Scientist: How does an antibody hold on to a mostly helical surface where acidic side chains crowd around a few hydrophobic ones? Carboxylates are costly to bury without polar partners, while nonpolar groups need a close fit. The target is a barstar (barnase inhibitor) domain-containing protein from Betaproteobacteria, and the binder is an antibody Fv.

Target sequence: MRTESPMKNAIHSFKTESTLTLDLKGVRSKKALMEALGTSLKLPKHYGQNWDAFADCVMDADWAKAAGYTVLVLDSAAAQKRFGEDWDTLTDILEEACDWWGERDKAFHVVMA

Starting Fv: VH: QVQLQESGPGLVKPSETLSLTCTVSGFIVRYEKWHWVRQAPGKGLEWLGVISGKGVTTYNTPFTSRLTISVDTSKNQFSLKLSSVTAADTAVYYCARYRFMAFDHWGQGTLVTVSS VL: EIVLTQSPDFQSVTPKEKVTITCRASQSVRYGLHWYQQKPDQSPKLLIKHISTLVSGIPSRFSGSGSGTDFTLTINSLEAEDAATYYCQQTKSLPFTFGQGTKLEIK

This is the structural model for those sequences.
Amino acid sequence: MRTESPMKNAIHSFKTESTLTLDLKGVRSKKALMEALGTSLKLPKHYGQNWDAFADCVMDADWAKAAGYTVLVLDSAAAQKRFGEDWDTLTDILEEACDWWGERDKAFHVVMA
Amino acid sequence: QVQLQESGPGLVKPSETLSLTCTVSGFIVRYEKWHWVRQAPGKGLEWLGVISGKGVTTYNTPFTSRLTISVDTSKNQFSLKLSSVTAADTAVYYCARYRFMAFDHWGQGTLVTVSS
Amino acid sequence: EIVLTQSPDFQSVTPKEKVTITCRASQSVRYGLHWYQQKPDQSPKLLIKHISTLVSGIPSRFSGSGSGTDFTLTINSLEAEDAATYYCQQTKSLPFTFGQGTKLEIK
């Protein structure tokens, strides 16, 4: 899934209409993670707070009303260590969303910081 | 309702090209990822390849030299061509939709027999 | 390539009994493990996606569990209509692969 070369120092510009911030500092349980996803990504009230519900919401045209999105994920290294397989599931879904919106010609970028 | 339907000749001679089309209703082919899977009589399922609505393909390794998958968004169809067929290519061929890591819709399948 | 090995290859089962089918992956497939049912002369049907999520319309007697490399499909109280071949599939990495299948027959 994830293969990277070392990122060189550069200015990166994502021409997107919406920037969403998922700050995982202090998020320490699966329940808290599901709540943070809903709040930070502005998921609709019917979001059922599980992985299938999260995936359905972020790949839904009724949610993605902006011309494009940049999702900034903060405290990602610590969150990766803390959540293990749940972190892997989160990143799998976010990558699927990148592909999903890419096929639909909508910018969707995820930045791990 | 969503429907995927495979069509094409049921009999193909050895060394010729097997050609199938999947006709899609209920989804817009341009916006999804489309897969081909086959099943030899009495055998298991074998993944062949994928095409995105933008025409980006990936083929299973044994088929990279013989397989072409294409998409025709104006007809809401995608297609498979498998060249230089042998009896080993006799199978039921399925088209399938990929959504969020799973194949949630499958065609009915069409048997293609390779026989001289 | 990720190899999926199912066990057993074949099982003859009395109705109402619990059936367990296993799938072992040659490397971790994490969330990308799914189960399909295929009845004779029919296309595969998705039963369980993402290890344990039951697809809408599938009876609750079906359940999935597992993690990493070891996964289980359970049919609690088998019905006659459950006679079919069951496949696990991984979609974590291309090429996507299926297990060899488990055929269930009713005694």

Colleague: The structures and the changes in binding all come from computation, with nothing measured. I mark binder residues HC for heavy chain or LC for light chain, numbered sequentially along each. Every mutant is compared with the reference, the best design so far.

Scientist: Is HC E32L an upgrade?

Colleague: No, it is predicted to be a large downgrade. In the starting design, this CDR-H1 glutamate forms a salt bridge with target R104. Leucine cannot do that, but the mutant has no reliable modelled placement, so the cause of the drop is uncertain. The start remains the reference.

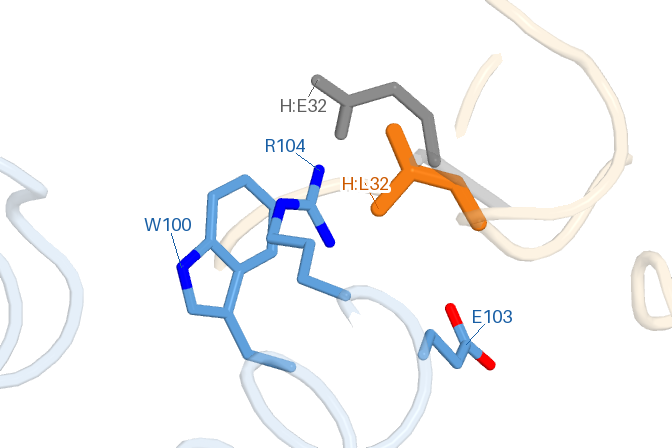
HC E32L beside target W100, E103 and R104, with the old side chain gray, the new one orange and target residues blue. Throughout, dashed lines are the polar contacts of just the one model drawn; the text counts only contacts that most of the models share.

Scientist: How would you describe the impact of HC Y98H on binding?

Colleague: Negative, by the prediction. This CDR-H3 tyrosine lies against target E96 and hydrogen bonds to it. Histidine is shorter and may be unable to do both, though its position is too uncertain to tell. Tyrosine stays.

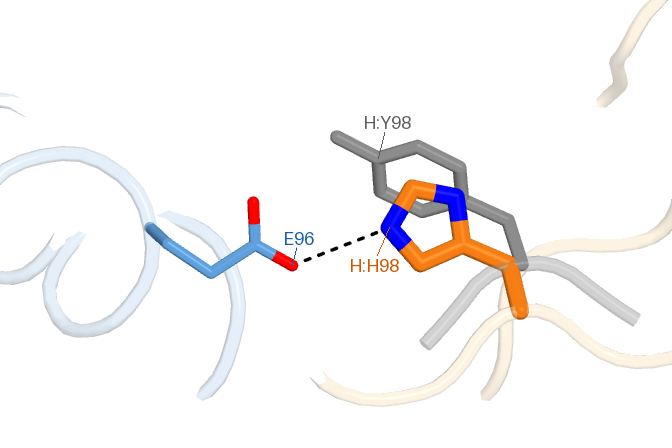
HC Y98H with target E96.

Scientist: Predict the outcome of HC R99D on complex formation.

Colleague: Complex formation is predicted to be favoured. The CDR-H3 arginine makes a salt bridge with target D56 and rests on target W100, whereas aspartate only grazes that tryptophan. Nearby, HC M101 gains packing against target E96. Perhaps the shorter side chain lets the loop settle better, since its own contacts don't explain the gain. This mutant becomes the reference.

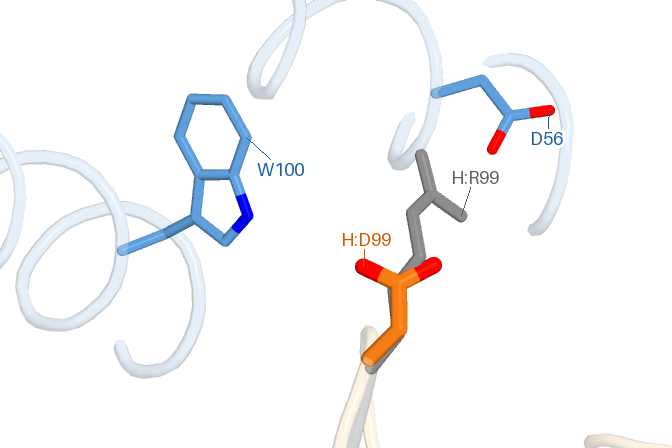
HC R99D with target D56 and W100.

Scientist: Assess whether HC Y98W damages binding.

Colleague: It does; predicted binding suffers badly. Tyrosine supplies a hydrogen bond and packing at target E96, and the tryptophan mutant cannot be placed with confidence. I infer that an aromatic ring alone is not enough, and that tyrosine's shape and hydroxyl matter. The reference stands.

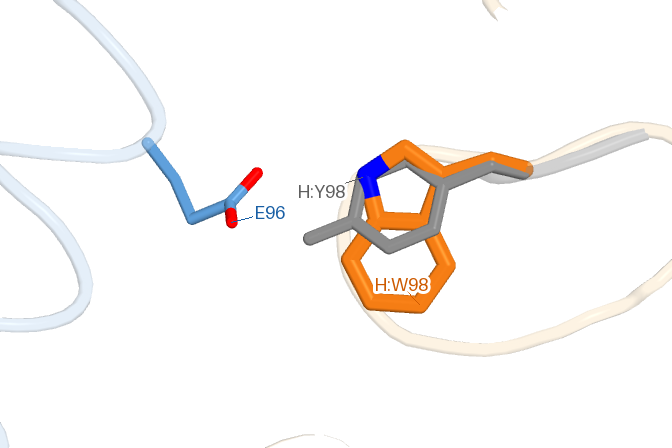
HC Y98W, laid onto the reference's pose, with target E96.

Scientist: Is HC Y98H an upgrade now that HC D99 is next door?

Colleague: No, a large predicted downgrade. Again, no dependable arrangement replaces tyrosine's contacts with target E96. The preference for tyrosine holds with either neighbour, so it is kept.

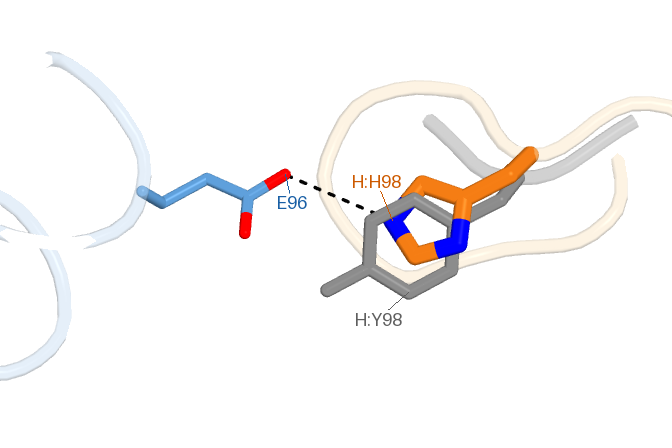
HC Y98H beside target E96.

Scientist: How would you describe the impact of HC F100V?

Colleague: Positive, according to the prediction. The CDR-H3 phenylalanine spreads across target A55, M59, I93 and E96, while valine keeps only M59. However, HC D99 gains a hydrogen bond to target W100, and LC Y31 comes to rest against target D92. A compact hydrophobic residue may let its neighbours approach more closely. The substitution is carried forward.

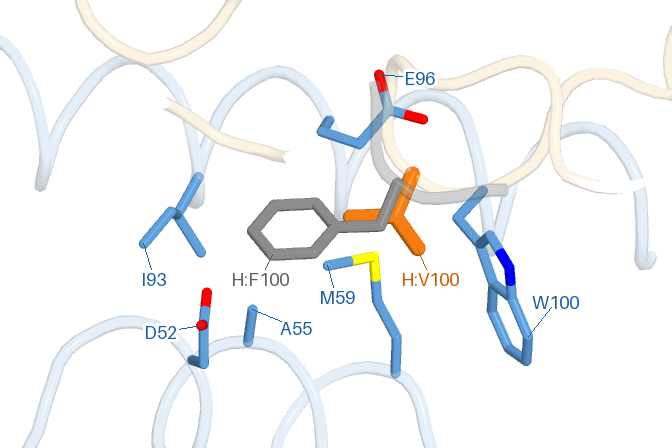
HC F100V with target D52, A55, M59, I93, E96 and W100.

Scientist: What do you predict for complex formation with HC D99L?

Colleague: It is predicted to be strongly disfavoured. Aspartate hydrogen bonds to target W100, but leucine's nonpolar side chain cannot, and hardly reaches it. LC Y31 also loses its packing on target D92. A like-charge approach between HC R97 and target R104 disappears, evidently without compensating. This part of CDR-H3 seems to suit a short hydrogen bond acceptor, and aspartate stays.

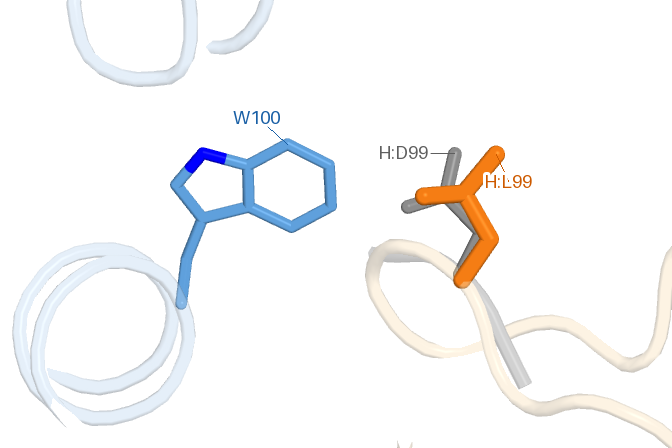
HC D99L with target W100.

Scientist: Does HC E32Y damage binding?

Colleague: It doesn't; predicted binding improves. The salt bridge to target R104 gives way to glancing contact with target E103 and R104, and HC R97 no longer sits close to target R104. Less repulsion between those arginines might help, but the contacts don't really explain why tyrosine succeeds here when leucine fares so poorly. This is the new reference.

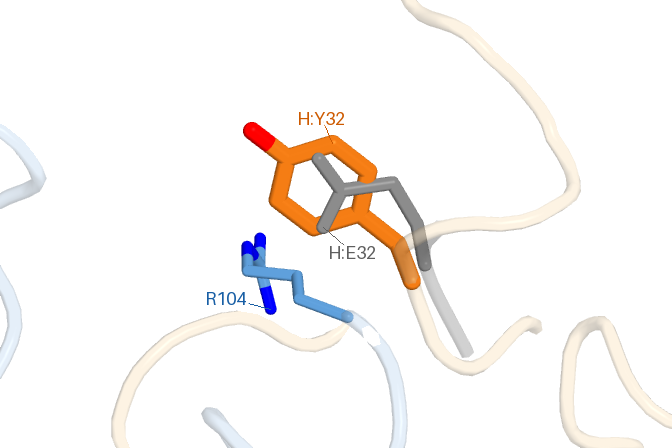
HC E32Y with target R104.

Scientist: Is HC R30H an upgrade?

Colleague: No, a predicted downgrade. This CDR-H1 arginine hydrogen bonds to the backbone of target E103 and pairs with target D105. Histidine only brushes both, and HC K54 shifts its hydrogen bond from the backbone of target G102 to that of E103. Being shorter and mostly neutral, histidine probably lacks the reach and charge for the salt bridge. Arginine is retained.

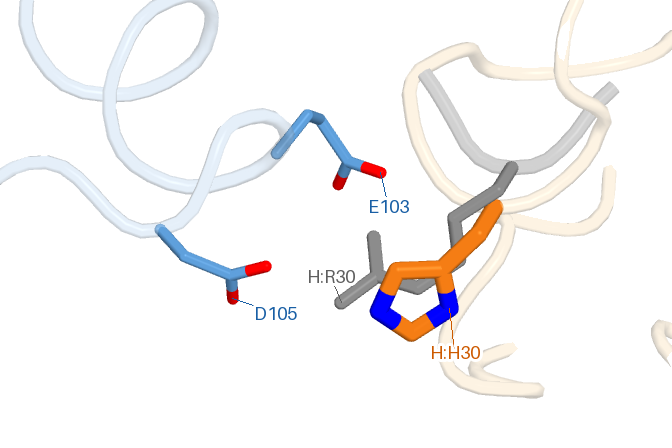
HC R30H with target E103 and D105.

Scientist: How would you describe the impact of LC Y31I?

Colleague: Positive, as modelled. In the reference, this CDR-L1 tyrosine hydrogen bonds to target D52 and leans on target T89 and I93. Isoleucine gives up the bond, keeps that packing and adds target W51, suggesting that a branched hydrocarbon fits this patch well.

Other contacts move too, and may contribute. HC V100 now meets target A55, LC S28 hydrogen bonds to target E85, and the framework residue LC K49 forms a salt bridge with target D56, while HC K33 loses its packing against target E103. Isoleucine joins the reference.

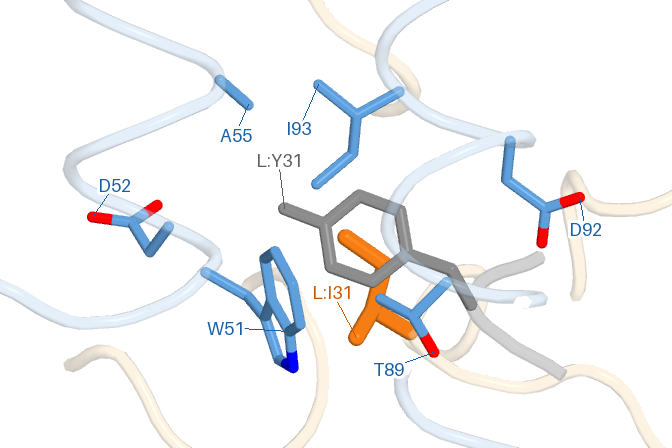
LC Y31I with target W51, D52, A55, T89, D92 and I93.

Scientist: Predict the outcome of HC Y32S on complex formation.

Colleague: It is predicted to be disfavoured. Tyrosine makes only light contact with target R104, and serine only light contact with target E103. HC D99 gains a salt bridge to target R104, but HC K54 stops packing against target E103. The ring may help shape the surrounding loops in a way that serine, leucine and glutamate do not, although that is an inference. Tyrosine stays.

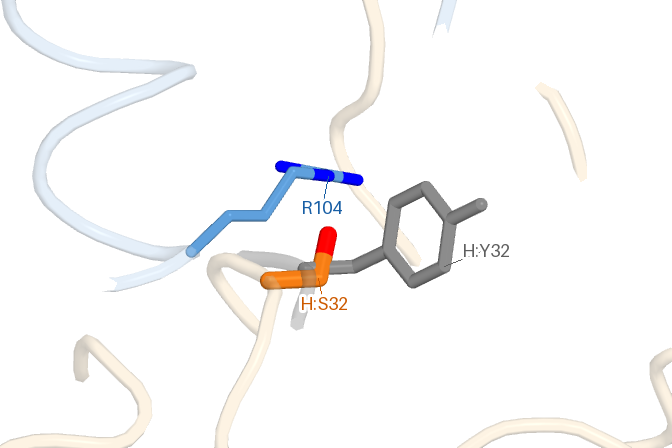
HC Y32S with target R104.

Scientist: Assess whether HC R30K damages binding.

Colleague: It doesn't; predicted binding is about the same. Lysine preserves the salt bridge with target D105 but drops the hydrogen bond to the backbone of target E103. Together with the histidine result, this suggests that a long, positive side chain matters more than that bond. The reference is unchanged.

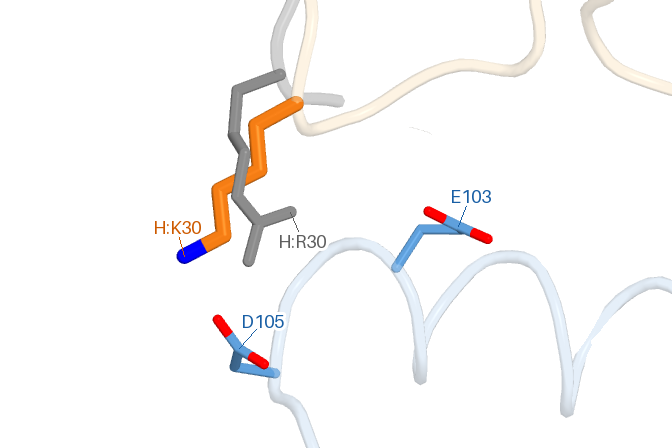
HC R30K with target E103 and D105.

Scientist: And on the other chain, is LC R30K an upgrade?

Colleague: No, the prediction is a downgrade. This CDR-L1 arginine lies along target E85, D88 and T89 and forms a salt bridge with target D92. Lysine retains only the packing on D88, while LC K92 takes up a bridge to target D92. Arginine's broad, flat guanidinium group probably covers this helix in a way that charge alone cannot replace, and it stays.

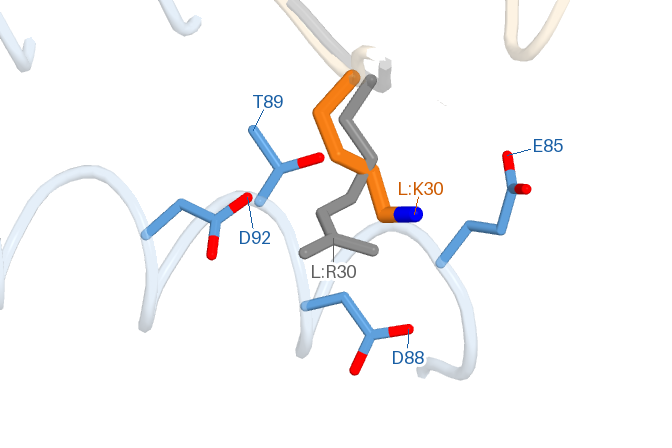
LC R30K with target E85, D88, T89 and D92.

Scientist: How would you describe the impact of HC S52R?

Colleague: Negligible, going by the prediction. The CDR-H2 serine scarcely meets target E103, whereas arginine rests against it and forms salt bridges with target D99 and E103. The cost of stripping water from those charges and ordering a flexible side chain may cancel the benefit. The substitution is not carried forward.

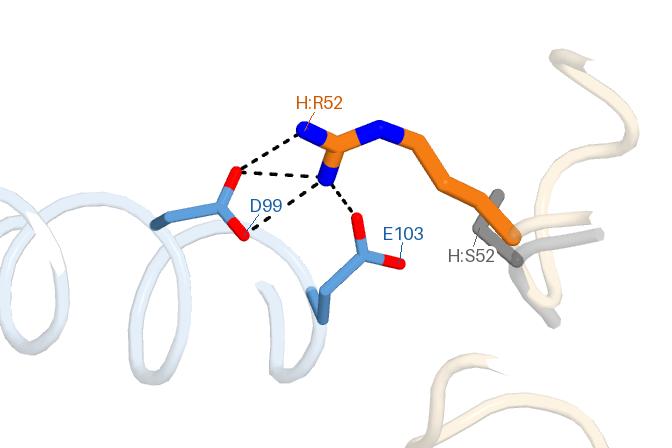
HC S52R with target D99 and E103.

Scientist: What is the outlook for complex formation with HC T58E?

Colleague: It is predicted to be essentially unaffected. Neither threonine nor glutamate makes a lasting target contact from this CDR-H2 position, so the added charge probably lies too far away to matter. The reference keeps threonine.

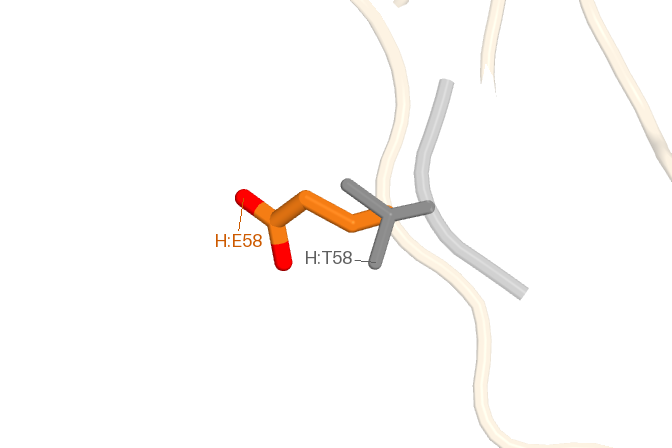
HC T58E, with no target residue close enough to be drawn.

Scientist: Which design comes out best overall?

Colleague: The one combining HC E32Y, HC R99D, HC F100V and LC Y31I. Its predicted binding is far better than the start's, and its interface is modelled with confidence.

Final Fv: VH: QVQLQESGPGLVKPSETLSLTCTVSGFIVRYYKWHWVRQAPGKGLEWLGVISGKGVTTYNTPFTSRLTISVDTSKNQFSLKLSSVTAADTAVYYCARYDVMAFDHWGQGTLVTVSS VL: EIVLTQSPDFQSVTPKEKVTITCRASQSVRIGLHWYQQKPDQSPKLLIKHISTLVSGIPSRFSGSGSGTDFTLTINSLEAEDAATYYCQQTKSLPFTFGQGTKLEIK

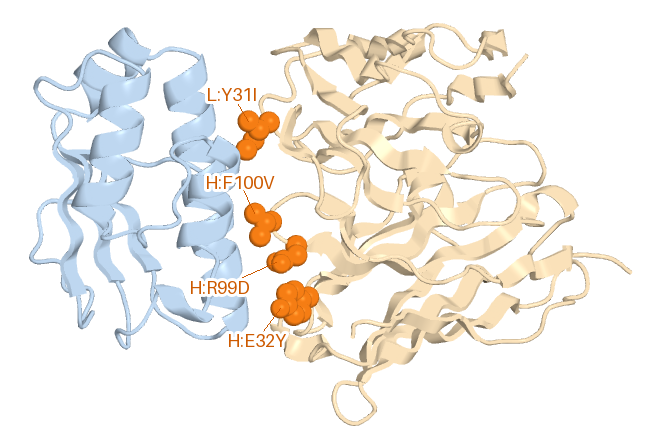
The whole final complex, with the target pale blue, the binder pale orange and side chains that differ from the start as orange spheres.

Scientist: So what does this target want from a binder?

Colleague: The predictions favour positive charge in particular places: arginine or lysine at HC 30 for target D105, and arginine at LC 30 along the helix bearing target D92. In the final model, HC K33 also pairs with target D99, HC K54 with target D105, and LC K49 with target D52 and D56. HC Y31 engages target R104, and LC H50 and T53 meet target D52, though no mutant tests these supporting positions.

For the hydrophobic patch, the predictions favour compact, branched side chains over the aromatics they replace: valine at HC 100 against target A55 and M59, and isoleucine at LC 31 against target W51, T89 and I93. They also favour tyrosine at HC 98 for target E96, aspartate at HC 99 for target W100, and tyrosine at HC 32 despite its faint contact.

They argue against histidine or tryptophan at HC 98, leucine at HC 99, leucine or serine at HC 32, histidine at HC 30 and lysine at LC 30. Nor do they reward every salt bridge: adding them from HC 52 changes little, and two favoured substitutions give one up. Even on this acidic surface, predicted binding appears to depend on how each side chain fits and what it lets its neighbours do.